# Shaping a nanobody against a HicA family toxin

An exposed leucine, flanked by arginines and a glutamate, stood out on one helix of the target, a bacterial HicA family toxin from a type II toxin-antitoxin system. The binder was a nanobody modelled against this mixed surface.

Target sequence: MPPKVRELISQLEKAGFANRGGKGSHRNFVHPNVVKPITVPGKPGDDAKQYIVRAVLRAIEESKNERQ

Starting nanobody: QVQLQESGGGLVQPGGSLRLSCAASGFIFSLALMYWVRQAPGEGREWVSVISPKAGISYYADSVKGRFTIARDNVKNTLYLLMDSLKSDDTAVYYCAAVEPNSSPTRDFDHWGQGTQVTVSS

This is the structural model for those sequences.
Amino acid sequence: MPPKVRELISQLEKAGFANRGGKGSHRNFVHPNVVKPITVPGKPGDDAKQYIVRAVLRAIEESKNERQ
Amino acid sequence: QVQLQESGGGLVQPGGSLRLSCAASGFIFSLALMYWVRQAPGEGREWVSVISPKAGISYYADSVKGRFTIARDNVKNTLYLLMDSLKSDDTAVYYCAAVEPNSSPTRDFDHWGQGTQVTVSS
Repeated sequence: MPPKVRELISQLEKAGFANRGGKGSHRNFVHPNVVKPITVPGKPGDDAKQYIVRAVLRAIEESKNERQ
Repeated sequence: QVQLQESGGGLVQPGGSLRLSCAASGFIFSLALMYWVRQAPGEGREWVSVISPKAGISYYADSVKGRFTIARDNVKNTLYLLMDSLKSDDTAVYYCAAVEPNSSPTRDFDHWGQGTQVTVSS
């Protein structure tokens, strides 16, 4: 089924995103090539909601582009 | 106007391979997240794989990870699914589906294909 939240976290970290923490179980990831931080809600063992999966995929792809 | 047309399905033996294609027109393919979704007889639709607009990252359902490969060609506006080590549980109609950048979070997919049948049996 959908990827787990921990899988998304792992992929963000591999792509060079830094976890800035957040409220509750929310994690805020930042990357110098990505304009807006991306928030990943939920516990690592949860199934990720499709809109979060989509946002993470777009953010990781954006992080691979030079945006200076 | 939007068309997604799958091809490459068929009957294969367990352990066999297939390559599915999905030809796209009527929207900006290179900006879309592209998915493969399958539906077995009498079952709901199951998400299979997704690929980012520039193919920078892909995800797979656990049931197909390591056996299936999603790919895209943004010059030919074509999405692919390379399926290896096929099992009877992979028997389904396979659909390609698209999500454009400004899609509503309440919709599953903006566009759907017609589907192509994959049958894995001995």

All structures and effects described here came from computation, and none was measured in an experiment. Residues are numbered sequentially along each chain, without an antibody numbering scheme.

In the starting model, the nanobody's L33, V50, I57 and Y59 surrounded that leucine, target L57. CDR2 hydrogen bonded to target E61 and K64, CDR1 and CDR3 met target R54 and R58, and framework W47 lay against the toxin's N-terminus. Each design was built from the best one so far, the incumbent, and compared with it.

## The loops around target R54, R58 and E61

The first design combined P53V and K54R in CDR2 and was predicted to bind worse. Binder P53 had only grazed target R58 and E61, while binder K54 had rested against E61 and shared a backbone hydrogen bond with it. Arginine preserved the charge, but valine removed proline's restraint on the loop. The variant could not be placed reliably on the toxin, so any loosening remained a guess.

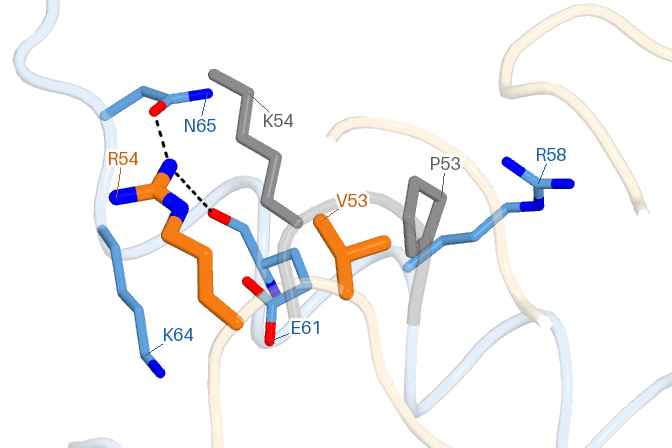
P53V and K54R are shown near target R58, E61 and K64, with old side chains in gray, new ones in orange and target residues in blue. Here and below, any dashes link polar atoms that lie close in one sampled model; the text follows the consensus of the predictions, so the two can differ.

P101V with F109Y, both in CDR3, was disfavored by the calculation. The original residues had sat at the fringe of the interface, the proline near target R58 and the phenylalanine near target R54. These faint contacts did not explain the result, and no dependable pose emerged for the variant.

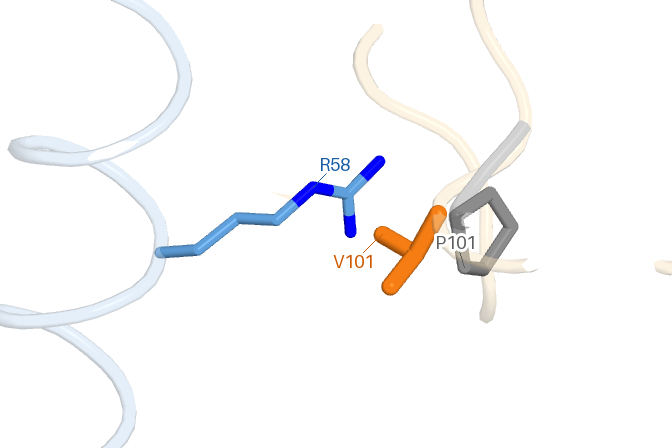
P101V is shown beside target R58, with the variant laid onto the earlier pose.

Pairing I57L in CDR2 with E100D in CDR3 gave a poorer predicted binder. Binder I57 had nestled against target L57 and I60, whereas binder E100 had scarcely reached target R58. Even conservative substitutions change shape, here by moving a branch point and shortening an acid, but the model was too uncertain to show which mattered.

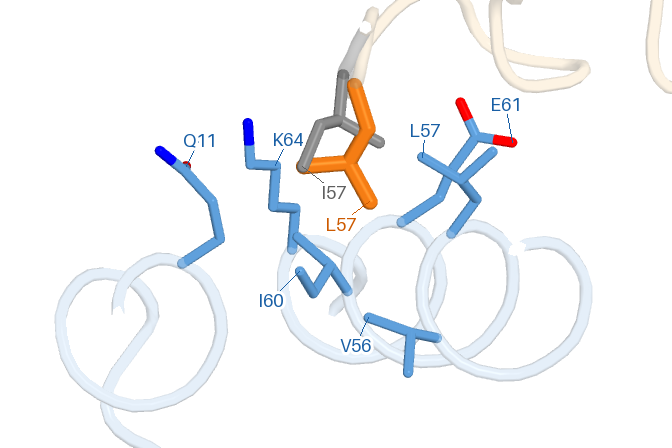
I57L is overlaid on the earlier pose among target Q11, L57, I60 and E61.

L31D in CDR1, again with I57L, was predicted to diminish binding. Binder L31 had shared a backbone hydrogen bond with target R58, and the new contacts could not be established. Two losses involving I57L suggested that the hydrophobic patch suited isoleucine, although neither design tested that substitution alone.

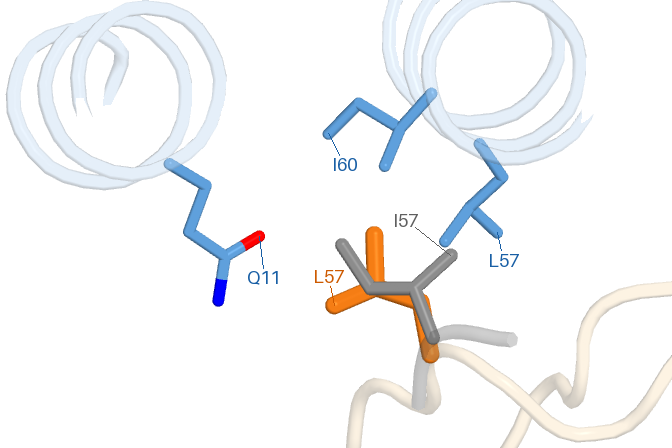
I57L is shown with target Q11, L57 and I60.

A design carrying P53H and K54N was predicted to bind worse than the incumbent. It removed both the CDR2 proline and the positive charge beside target E61. Either loss could have mattered, but there was no trustworthy structure to settle the question.

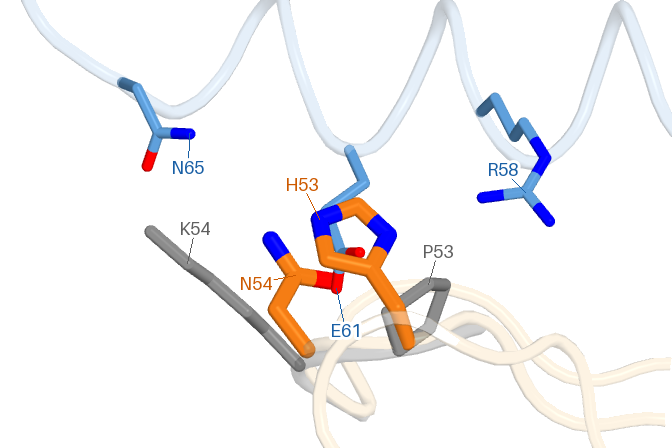
P53H and K54N are laid onto the earlier pose near target R58, E61 and N65.

Together, L31V and I57P were predicted to be harmful. Proline at binder position 57 offered less side chain to target L57 and I60 and removed a backbone NH, which may have disturbed CDR2. The valine's effect near target R58 was unknown, since the variant's placement was unreliable.

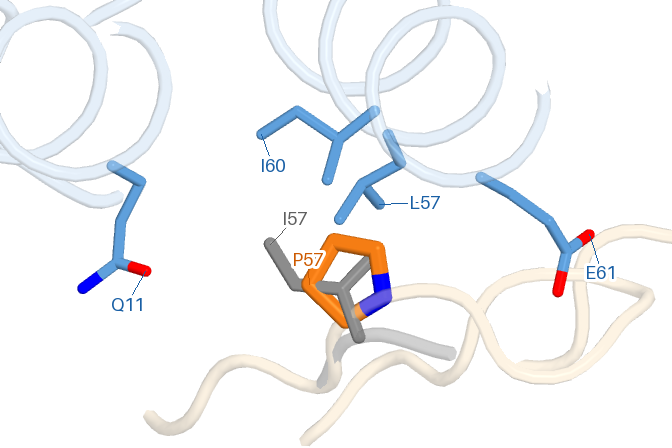
I57P is superimposed on the earlier pose beside target L57, I60 and E61.

The calculation also disfavored P53Q with V99Q. In CDR3, V99 had lain against target R54 and made a backbone hydrogen bond with target R58. An arginine's aliphatic stem can accommodate a compact hydrophobic neighbor, and the longer, polar glutamine may have fitted less well. An uncertain pose and the simultaneous CDR2 substitution left this unresolved.

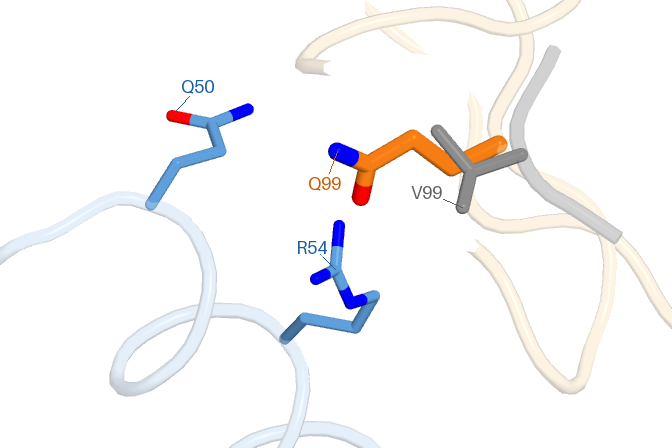
V99Q is shown near target Q50 and R54.

L33F in CDR1 and D108Y in CDR3 made a poorer predicted binder. Binder L33 had spanned target R54, L57 and R58, and binder D108 had shared a backbone hydrogen bond with R54. The aromatic rings might have crowded the helix, though no reliable model was available to confirm it.

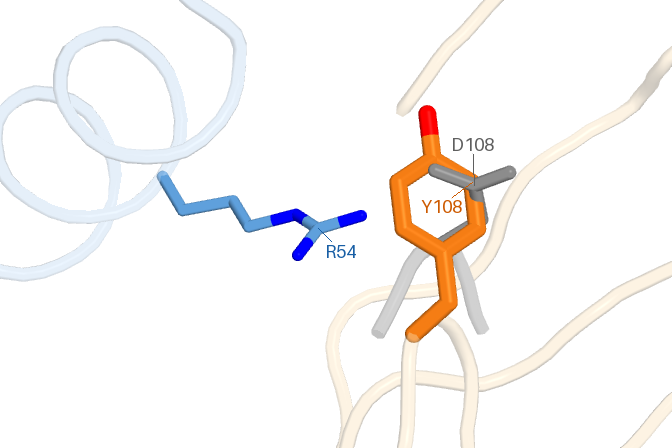
D108Y is laid onto the earlier pose next to target R54.

S52N plus G56R, both in CDR2, was predicted to diminish binding. Binder S52 had hydrogen bonded to target E61, and the backbone of binder G56 to target E61 and K64. Larger side chains may have disrupted this close approach, and the arginine could have been repelled by K64. Where they actually settled was unclear.

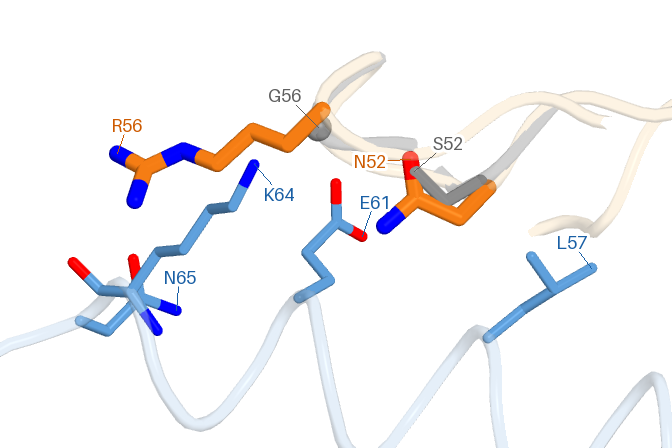
S52N and G56R are overlaid on the earlier pose with target L57, E61 and K64.

With P53L and P101V, the nanobody was predicted to bind worse. Both prolines had made only glancing contact near target R58, and the variant lacked a credible pose. Every replacement of binder P53 had now accompanied a loss, hinting at a role in loop shape, but each had come with another substitution.

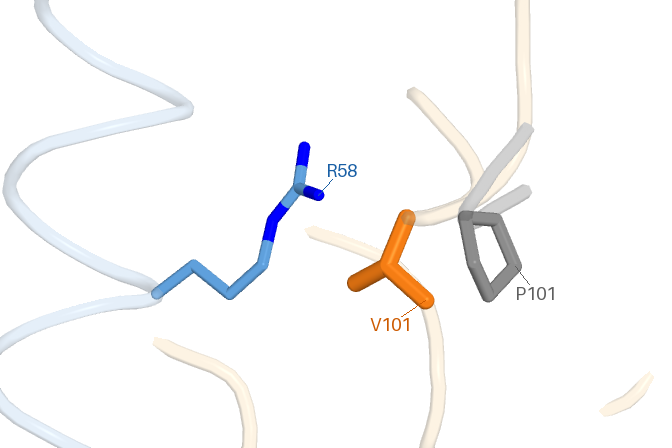
P101V is shown next to target R58.

Y35K in CDR1 and R107N in CDR3 were jointly predicted to be harmful. Binder Y35 had brushed target Q50 and R54, and binder R107 had just reached R54. A lysine near that arginine could have been electrostatically costly, or the tyrosine ring could have been missed. The model was too doubtful to distinguish these explanations.

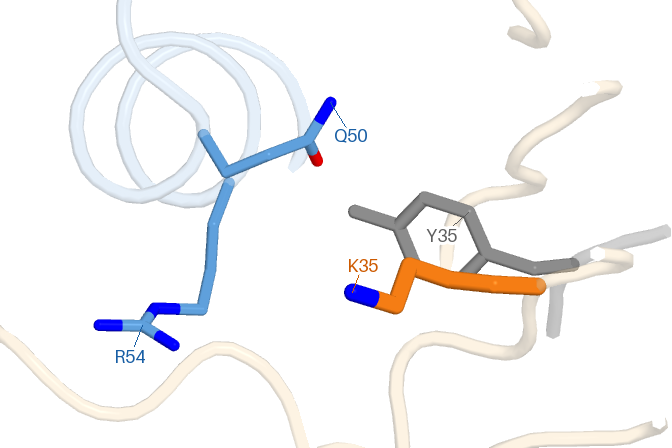
Y35K is shown with target Q50 and R54.

The CDR3 pair V99I and P101S was disfavored. It enlarged the side chain lying against target R54 and removed a proline near target R58. With no dependable placement, the contacts offered no explanation, and the starting nanobody remained the incumbent.

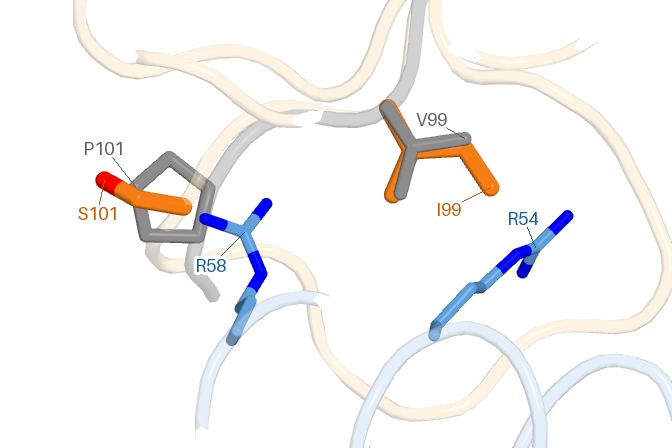
V99I and P101S are laid onto the earlier pose beside target R54 and R58.

## CDR1 and CDR2 along the helix

L31D combined with G56S was predicted to boost binding. Binder D31 kept the backbone hydrogen bond with target R58. Binder S56 retained a backbone hydrogen bond with target E61, added another hydrogen bond to that glutamate, and rested against both E61 and target K64, although the backbone bond with K64 disappeared. Elsewhere, binder P101 settled against R58, and binder A55 lost its backbone bond with E61.

Serine offers a carboxylate a hydrogen bond donor with little added bulk, which plausibly suited this spot. An acid near target R58 may also have helped, but L31D had earlier lost alongside I57L, so it was no guarantee of improvement. Both substitutions were carried forward.

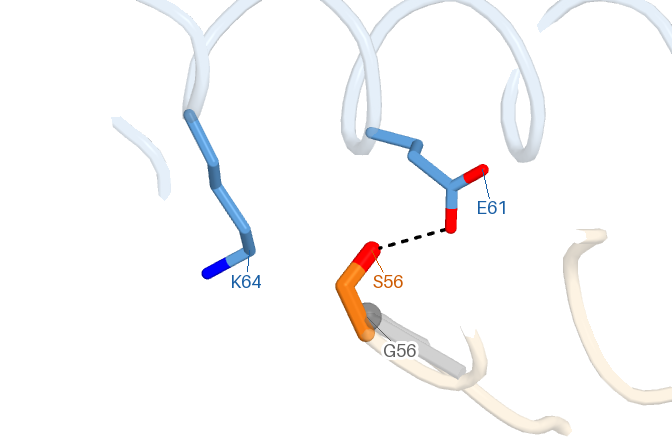
G56S is shown with target E61 and K64.

Adding L33I in CDR1 and V50Y in CDR2 produced a better predicted binder. Binder I33 touched target R54, L57 and R58, just as leucine had. Binder V50 had reached only L57, whereas the tyrosine also covered target P3 and V53, bridging the helix and the N-terminal segment.

In the nanobody framework, R45 and W47 formed main-chain hydrogen bonds with the backbone of target M1, replacing an earlier bond from W47, which also gained contact with target Q50. Binder Y59 lost its packing against target L8 and Q11. Fuller coverage of nonpolar surface by the new ring was a likely reason for the gain, though the substitutions were not separated. This design became the incumbent.

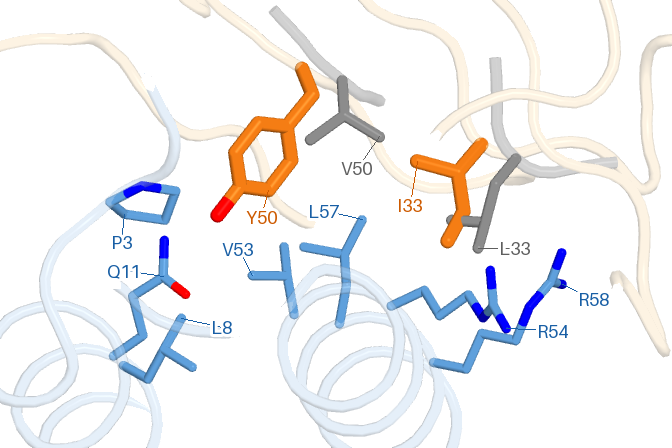
L33I and V50Y are shown among target P3, V53, R54, L57 and R58.

## CDR3, target Q50 and the N-terminus

P105A with R107G in CDR3 was predicted to diminish binding. Binder P105 had skimmed target Y51 and R54, and binder R107 had skimmed target Q50 and R54. The smaller replacements remained peripheral, but binder Y35 lost its packing against Q50 and binder D108 its backbone hydrogen bond with the same residue. The original pair may therefore have supported a loop shape that positioned other residues. The incumbent was retained.

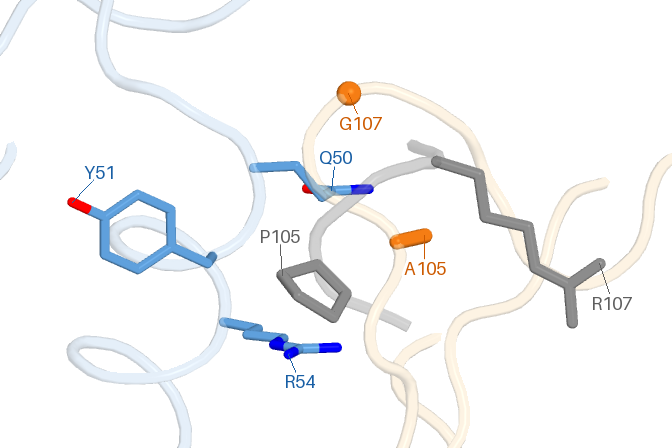
P105A and R107G are shown near target Q50, Y51 and R54.

P101V and F109Y were then tried on the current incumbent, and the design was predicted to bind far better. Binder P101 had lain against target R58, while valine lay against target R54. Binder F109 had hardly touched target Q50, but tyrosine packed against target M1 and hydrogen bonded to its backbone, a double role suited to a ring bearing a hydroxyl.

The nanobody also shifted on the toxin. Binder D31 moved its backbone hydrogen bond from target R58 to R54, binder I33 left R58, and binder Y35 gained contact with target P3. Framework W47 exchanged its main-chain bond with M1 for a hydrogen bond to target E7.

The same pair had been disfavored in the starting nanobody, so its value depended on the substitutions accepted in between, perhaps because they had made the new pose accessible. Both were kept.

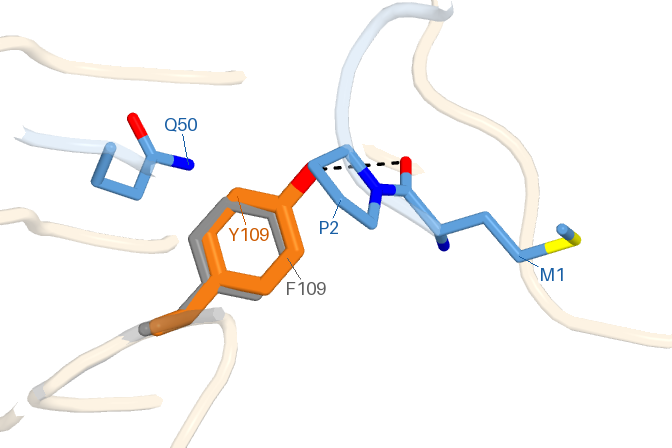
F109Y is shown with target M1, P2 and Q50, with the old binder laid onto the new pose.

Y35Q with V99E yielded a far poorer predicted binder. Binder Y35 had packed against target P3 and Q50 and hydrogen bonded to Q50, whereas glutamine merely grazed target R54. Binder V99 had contacted Q50 and shared a backbone bond with R54. Glutamate instead lay along R54, formed a salt bridge with it and made a backbone bond with target R58.

The pose moved, returning binder D31 and I33 to R58 and breaking the framework bonds from R45 to target M1 and from W47 to target E7. The new salt bridge apparently could not repay these losses, and neither substitution was kept.

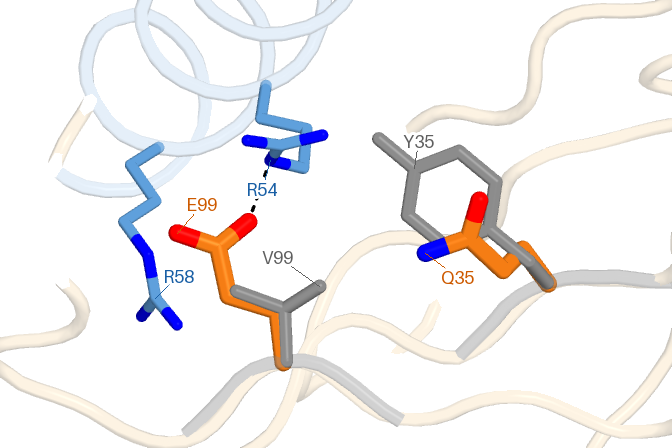
Y35Q and V99E are shown with target R54 and R58, with the old binder laid onto the new pose.

Y35H with D108Y was strongly disfavored by the calculation. Histidine only brushed target P3 and lost the tyrosine's hold on target Q50. Binder D108 had touched target P2 and sat near the like charge of target D47. Its replacement removed that repulsion, kept the backbone bond with Q50, spread across target P2, P3, K49 and Q50, and hydrogen bonded to the backbone of target A48.

Binder W47 and Y50 gained packing too, but the framework bonds from R45 to target M1 and from W47 to target E7 again vanished, and binder Y59 left target L57. Loss of binder Y35 was a plausible cause shared with the previous design, although D108Y had also appeared in an earlier loss. Added contact at one position had not ensured a better interface.

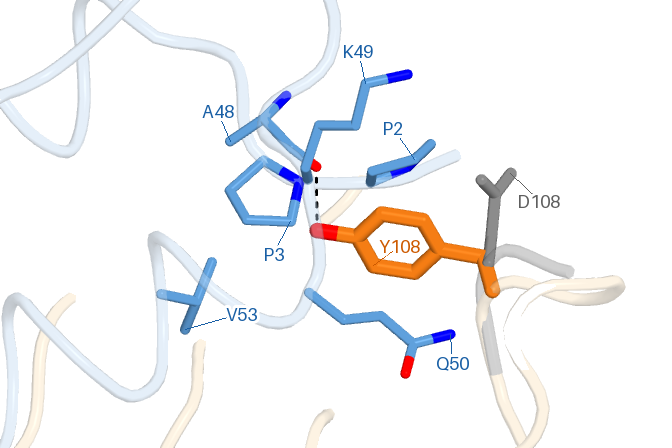
D108Y is shown among target P2, P3, A48, K49 and Q50.

## The whole interface

The best design carried L31D, L33I, V50Y, G56S, P101V and F109Y. It was predicted to bind far better than the starting nanobody, and its interface was modelled with confidence.

Final sequence: QVQLQESGGGLVQPGGSLRLSCAASGFIFSDAIMYWVRQAPGEGREWVSYISPKASISYYADSVKGRFTIARDNVKNTLYLLMDSLKSDDTAVYYCAAVEVNSSPTRDYDHWGQGTQVTVSS

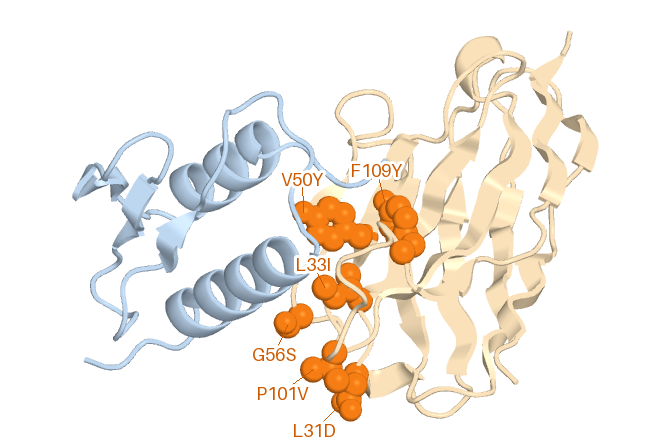
The final complex is shown with the target in pale blue, the binder in pale orange and the side chains that differ from the start as orange spheres.

The predictions favored a binder that covered the helix around target L57 while also holding the N-terminal segment. Hydrophobic side chains at binder positions 33, 50, 57 and 59 enclosed the leucine, with Y50 extending to target P3. Small residues suited the neighboring CDR2 turn, where S56 hydrogen bonded to target E61. Binder V99 and V101 lay against target Q50 and R54, respectively, and backbone hydrogen bonds further held that arginine. Tyrosines at binder positions 35 and 109 combined packing with hydrogen bonding at target Q50 and M1, supported by framework R45 and W47.

The predictions disfavored designs that replaced binder Y35, P53, I57 or V99, put tyrosine at 108, brought bulk into positions 52 and 56, or trimmed P105 and R107 together. Because substitutions always came in pairs, these preferences applied to combinations, and could change with the surrounding sequence. Overall, the calculation favored compact hydrophobic residues along the helix, a small hydrogen bond donor beside target E61, and tyrosines reaching toward the toxin's N-terminus.